Q: The target is a putative Fis-like DNA-binding protein from Gammaproteobacteria: MNASFSTAQVATLHQERRKSPLRDNVKNSLRLYLNSLSGHEPEELYKMFTEEVERPLLESVMEYCNGNQTKAARCLGLNRGTLRKKLKLYGLN

The starting nanobody, numbered sequentially along its chain, is: QLQLVESGGGLVQAGGSMRLSCAASRNTGLMIVGWHRQAPGKQRELVAKILGIKTDYADSVKGRFTISRDNTKNTVYLQMNSLKVEDTAVYYCAAESVLFGVTYWGQGTQVTVSS

A: Every structure and binding outcome here is computed rather than measured.

Q: What do the binder edits I53→T in CDR2 and S97→Y in CDR3 do to the interaction?

A: They loosen the predicted interaction, so the start remains the reference, the best design so far. There, I53 rests against target L37 and S38, and S97 hydrogen-bonds to target E52. The variant has no reliable pose, so neither edit can be singled out.

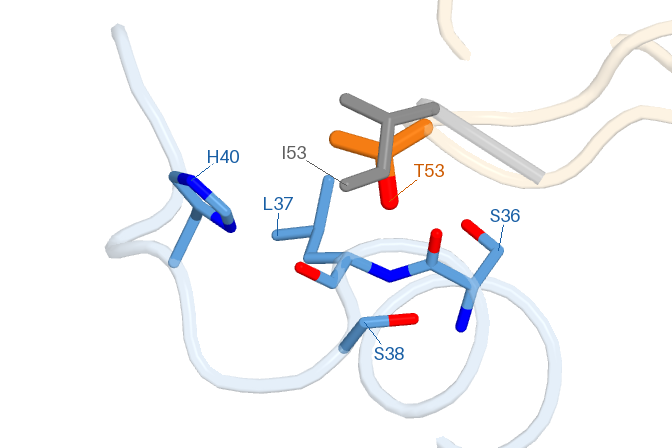
I53→T overlaid on the reference pose near target S36, L37 and S38, with the old side chain gray, the new one orange and target residues blue. Dashes in these pictures mark polar contacts in a single prediction; the text counts only contacts that most of the models share.

Q: What happens to affinity with L30→I in CDR1 and S97→R?

A: Predicted affinity falls. Binder L30 normally nestles against target Y33, M48 and F49. Isoleucine branches closer to the backbone and arginine is far longer than serine, so either might fit poorly, but the new contacts are uncertain.

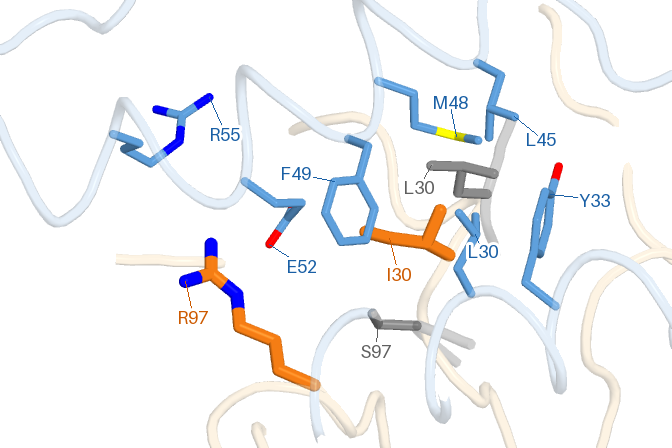
L30→I and S97→R with target Y33, M48, F49 and E52.

Q: Would G52→Y in CDR2 with S97→K bind less well than the reference?

A: Yes, far less well in the prediction. The backbone of binder G52 hydrogen-bonds to target S36, and a bulky ring might obstruct that close approach. With no dependable pose and S97 also replaced, this is only an inference.

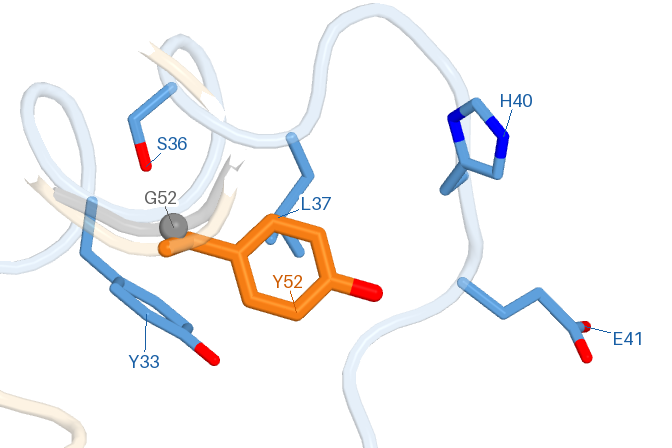
G52→Y overlaid on the reference pose near target Y33, S36 and L37.

Q: Do L51→M in CDR2 and V98→Y in CDR3 leave binding intact?

A: Yes, predicted binding is essentially untouched, and the reference stays. Methionine keeps leucine's packing against target L32, Y33 and S36, while tyrosine reaches target L32 as well as S29. Both positions lose backbone hydrogen bonds, and contacts with target E52 and R55 thin out, apparently at little net cost.

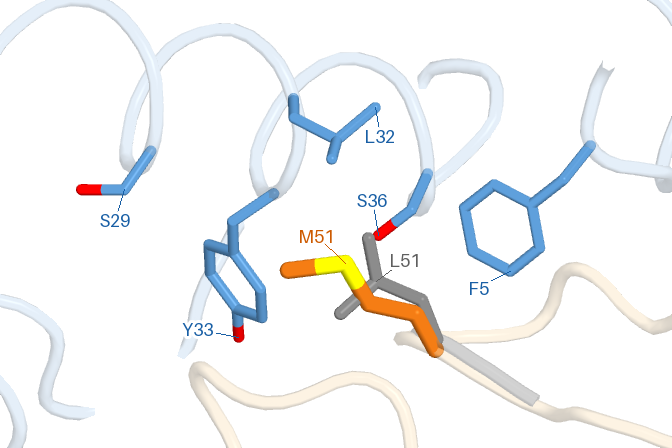
L51→M near target L32, Y33 and S36, with the old binder overlaid on the new pose.

Q: How do N27→S in CDR1 and K54→Q in CDR2 affect the interaction?

A: The modelled interaction holds, and neither is kept. Serine only grazes target M48, where asparagine packs. Glutamine preserves the contacts with target S36 and adds hydrogen bonds to target S38 and the N35 backbone, so gains and losses may cancel.

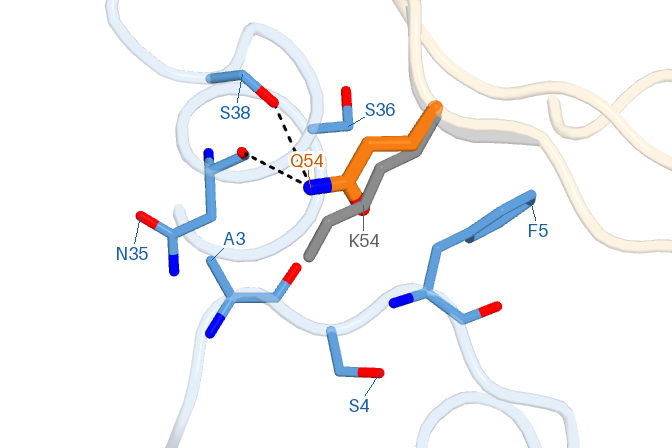
K54→Q near target N35, S36 and S38, with the old binder overlaid on the new pose.

Q: Where does affinity go with G52→K and, in CDR3, L99→D?

A: Predicted affinity drops sharply. Binder L99 lies against target F49 and E52, where aspartate would put a negative charge beside a nonpolar ring and another acid. Lysine might also crowd target S36, though no trustworthy pose supports either idea.

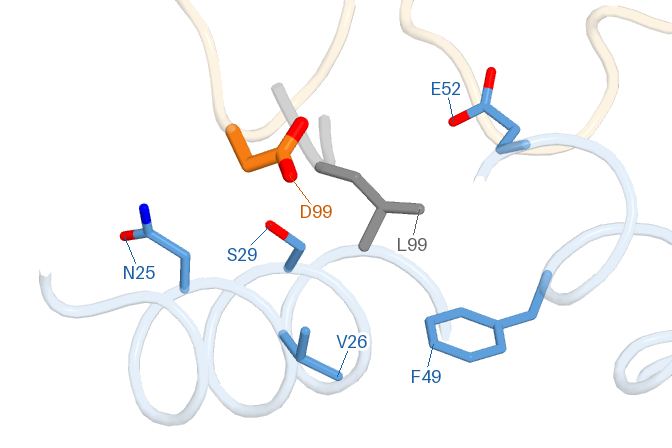
L99→D overlaid on the reference pose near target F49 and E52.

Q: Would G52→Y with L99→I bind more weakly than the reference?

A: Yes, it is expected to, and its placement is unclear. Isoleucine preserves the hydrophobic character facing target F49, which casts suspicion on the tyrosine near target S36, but the altered branching could matter too.

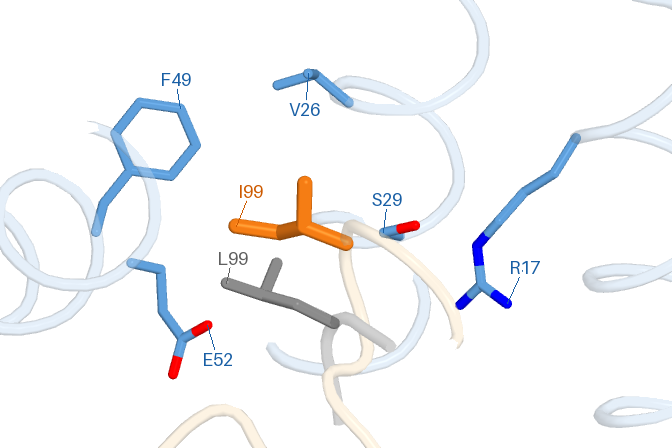
L99→I with target V26, S29, F49 and E52.

Q: Does binding survive L30→F alone?

A: Yes, it is predicted to be about the same, so leucine stays. The ring keeps target Y33, M48 and F49 and adds target S29 and L30, while binder L99 loses target E52. This patch seems to accept extra bulk without rewarding it.

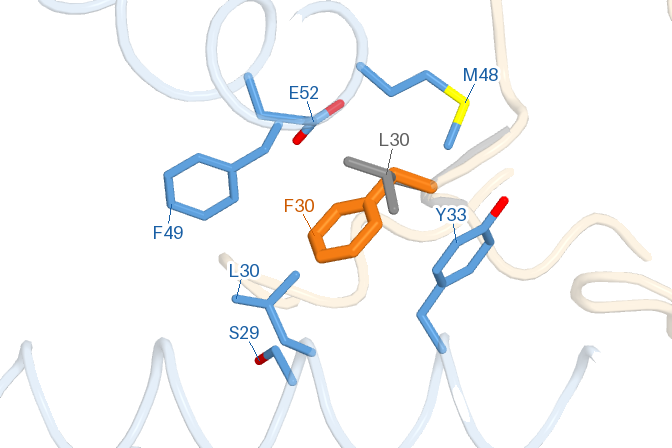
L30→F near target Y33, M48 and F49, with the old binder overlaid on the new pose.

Q: What does I53→Y do to the interaction?

A: It tightens the predicted interaction, and this variant becomes the reference. The backbone hydrogen bond with target S36 and the packing against L37 persist, while the side chain trades target S38 for H40. The longer aromatic group probably covers this target loop better.

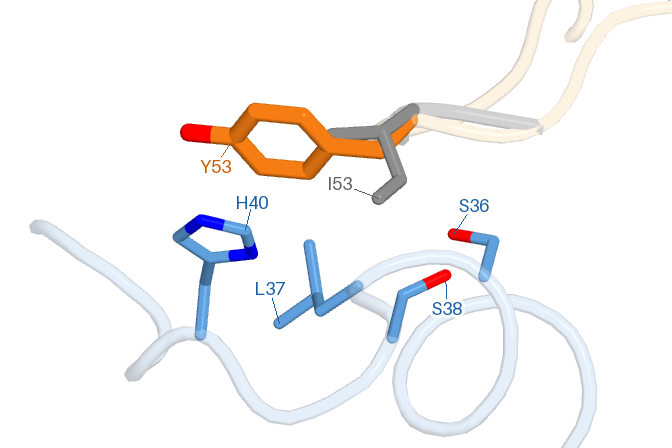
I53→Y near target S36, L37 and H40, with the old binder overlaid on the new pose.

Q: How does affinity respond to L51→S and D56→K, both in CDR2?

A: Computed affinity holds steady, and neither is adopted. Serine keeps the backbone hydrogen bond to target S36 but gives up leucine's packing, and lysine loses aspartate's contact with target F5. The binder shifts, and new contacts with target N25, N28 and L32 may compensate.

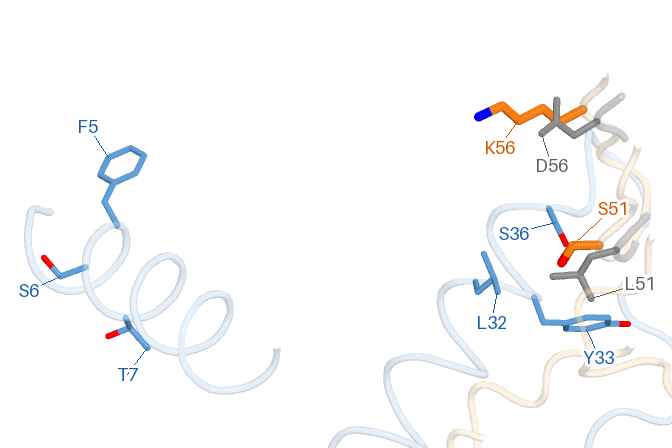
L51→S and D56→K with target F5, L32, Y33 and S36.

Q: Would M31→Y in CDR1 with V98→T bind less well than the reference?

A: No, it is predicted to bind better, and both edits carry forward. Methionine hardly reaches target E52, whereas tyrosine lies against it and forms a hydrogen bond, a natural pairing of hydroxyl and carboxylate. Threonine hydrogen-bonds to target S29, replacing valine's backbone bonds to target R17 and S29. Binder K49 and S97 lose hydrogen bonds, and the net gain belongs to the pair.

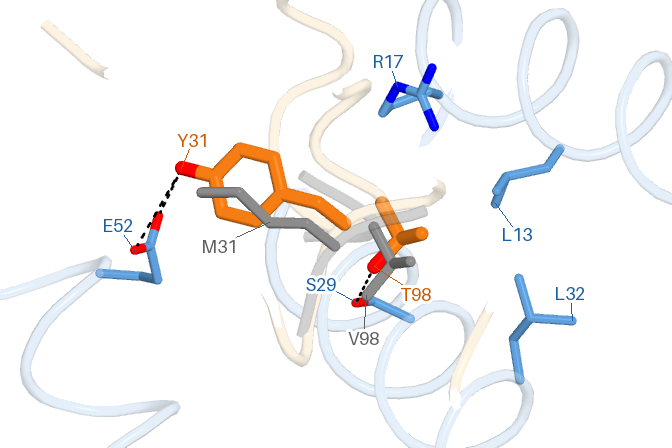
V98→T and M31→Y with target R17, S29 and E52.

Q: Does D56→Y leave binding intact?

A: Yes, modelled binding is essentially unchanged, and the reference stays. Neither residue makes lasting contact with the target, which probably explains the indifference.

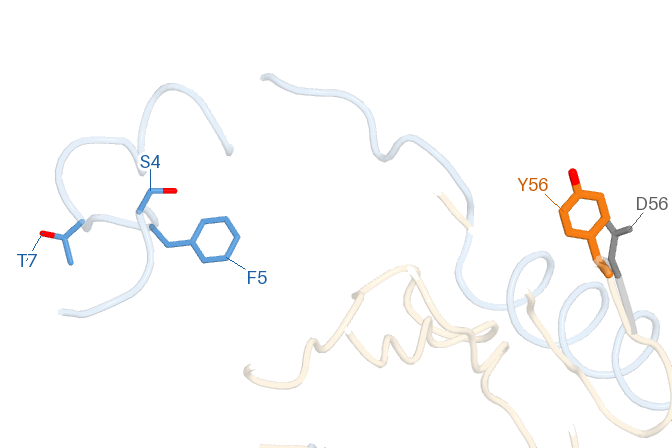
D56→Y with target S4, F5 and T7.

Q: What do Y53→W and L99→D do to the interaction?

A: They greatly loosen it in the prediction. Tryptophan retains tyrosine's contacts, but aspartate abandons leucine's packing against target V26, S29 and F49 and merely brushes target R17 and S29. Losing that hydrophobic contact is the likelier cause, though this round does not separate the edits.

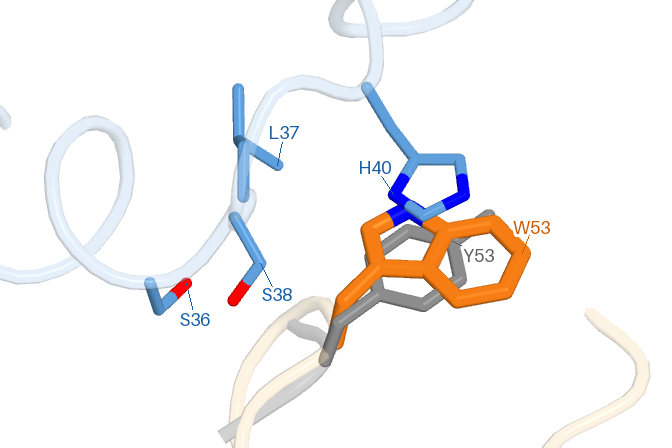
Y53→W with target S36, L37 and H40.

Q: What happens to affinity with G52→A and D56→I?

A: Predicted affinity rises, and both join the reference. Glycine by now only skims target S36, while alanine settles against target Y33, S36 and L37. Elsewhere, binder K54 gains a backbone hydrogen bond with target S36 as binder L51 and T98 lose hydrogen bonds. Since I56 has no stable contact, a methyl group filling a small gap is a plausible explanation, but alanine is not tested alone.

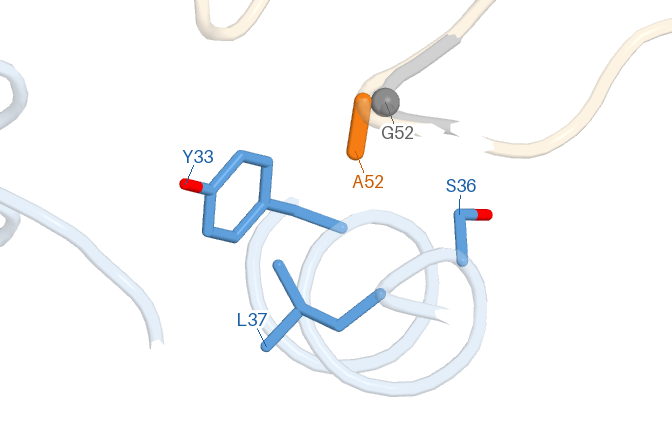
G52→A with target Y33, S36 and L37.

Q: Would Y53→L with L99→I bind less well than this reference?

A: Yes, less well by prediction. Leucine keeps tyrosine's partners. Isoleucine still meets target F49 and picks up target E52, but loses target V26 and N25, including the backbone hydrogen bond to N25. Either edit could contribute.

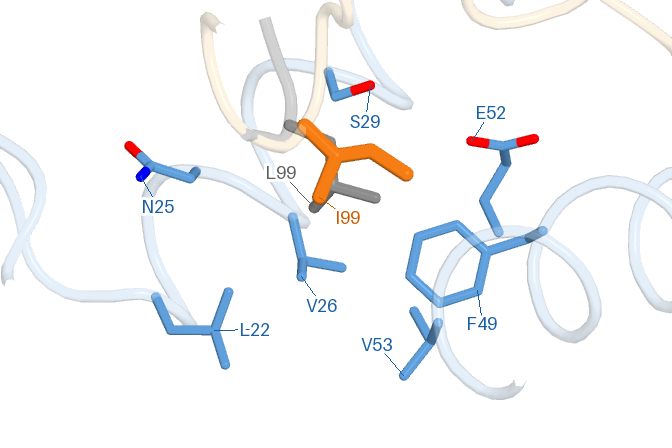
L99→I with target N25, V26, F49 and E52.

Q: Is binding preserved with G29→F in CDR1 and L99→Q?

A: No, predicted binding is badly impaired. Phenylalanine presses against target Y33 and M48, which glycine scarcely reaches. Glutamine touches target S29 and F49 but loses N25 and V26. A polar amide may suit this largely hydrophobic site poorly, although the new ring could also strain CDR1.

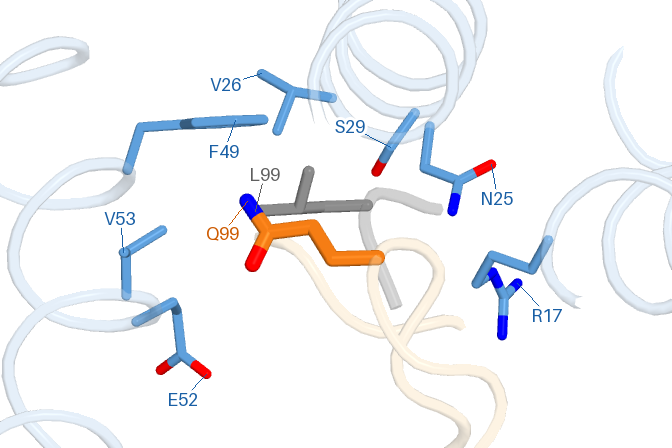
L99→Q with target N25, V26, S29 and F49.

Q: What does Y53→L do to the interaction by itself?

A: It loosens the modelled interaction, even without L99→I. Leucine contacts the same target residues, S36, L37 and H40, so the local contacts do not explain the loss. Farther away, binder L99 loses target N25, and binder I32 moves from target L32 to F5. Tyrosine may help seat the whole binder.

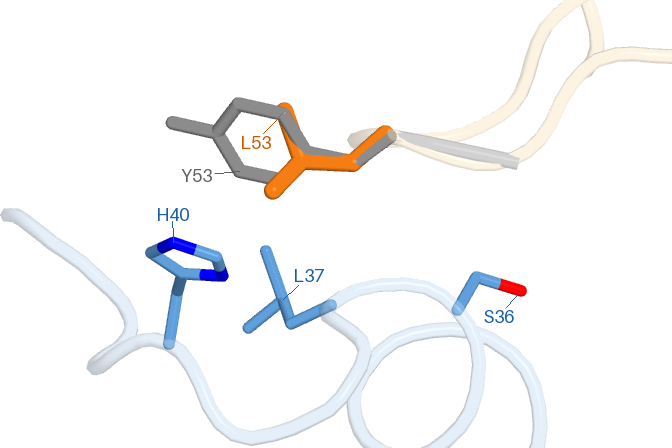
Y53→L near target S36, L37 and H40, with the old binder overlaid on the new pose.

Q: What becomes of affinity with Y31→R?

A: Predicted affinity falls steeply. Tyrosine both packs against target E52 and hydrogen-bonds to it. Arginine looks like a good partner for that acid, yet yields no credible pose. The ring's shape may matter, or the added charge may repel binder R26, which pairs with the same glutamate.

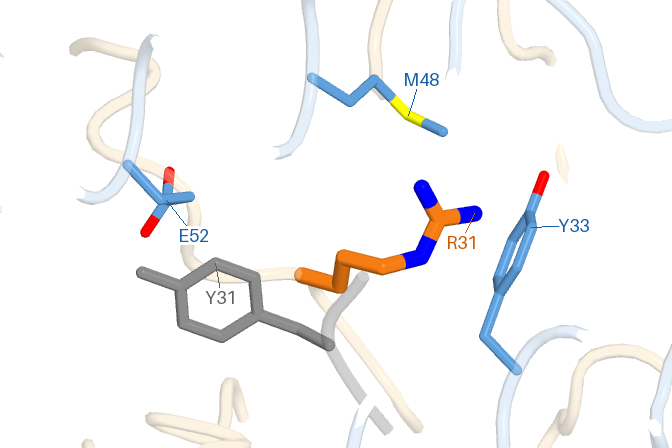
Y31→R overlaid on the reference pose near target Y33, M48 and E52.

Q: Which design ranks best overall?

A: The one carrying M31→Y, G52→A, I53→Y, D56→I and V98→T. It is predicted to bind far better than the start, with moderate confidence in its modelled interface.

Its sequence is: QLQLVESGGGLVQAGGSMRLSCAASRNTGLYIVGWHRQAPGKQRELVAKILAYKTIYADSVKGRFTISRDNTKNTVYLQMNSLKVEDTAVYYCAAESTLFGVTYWGQGTQVTVSS

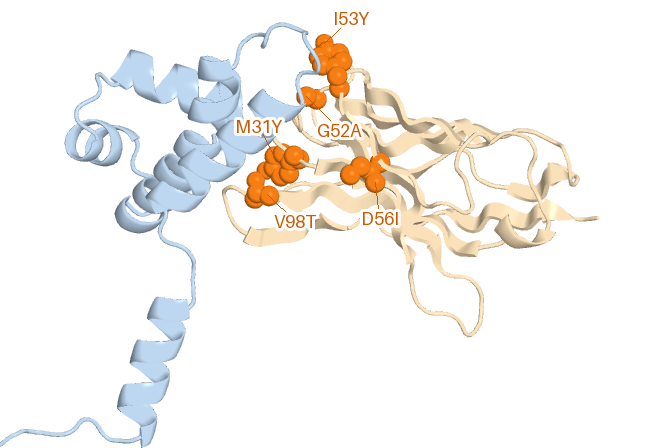
The whole final complex, with the target pale blue, the binder pale orange and side chains that differ from the start as orange spheres.

Q: What does this target want from a binder?

A: Along the target's helices, the predictions favor hydrophobic packing with polar partners for target E52. Binder position 30 takes leucine or phenylalanine against target Y33, M48 and F49. Binder R26 forms a salt bridge with E52, and Y31, favored together with T98, adds packing and a hydrogen bond. Binder L99 covers target N25, V26 and F49, and every variant replacing it ranks lower, though each has a second edit.

Around target S36, L37 and H40, they favor backbone hydrogen bonds from binder positions 53 and 54, tyrosine over isoleucine or leucine at 53, and a small residue such as alanine at 52. Binder positions 51 and 56 appear tolerant.

They argue against arginine at binder position 31 and, from paired edits only, against large side chains at 52 or 97 and polar or acidic ones at 99.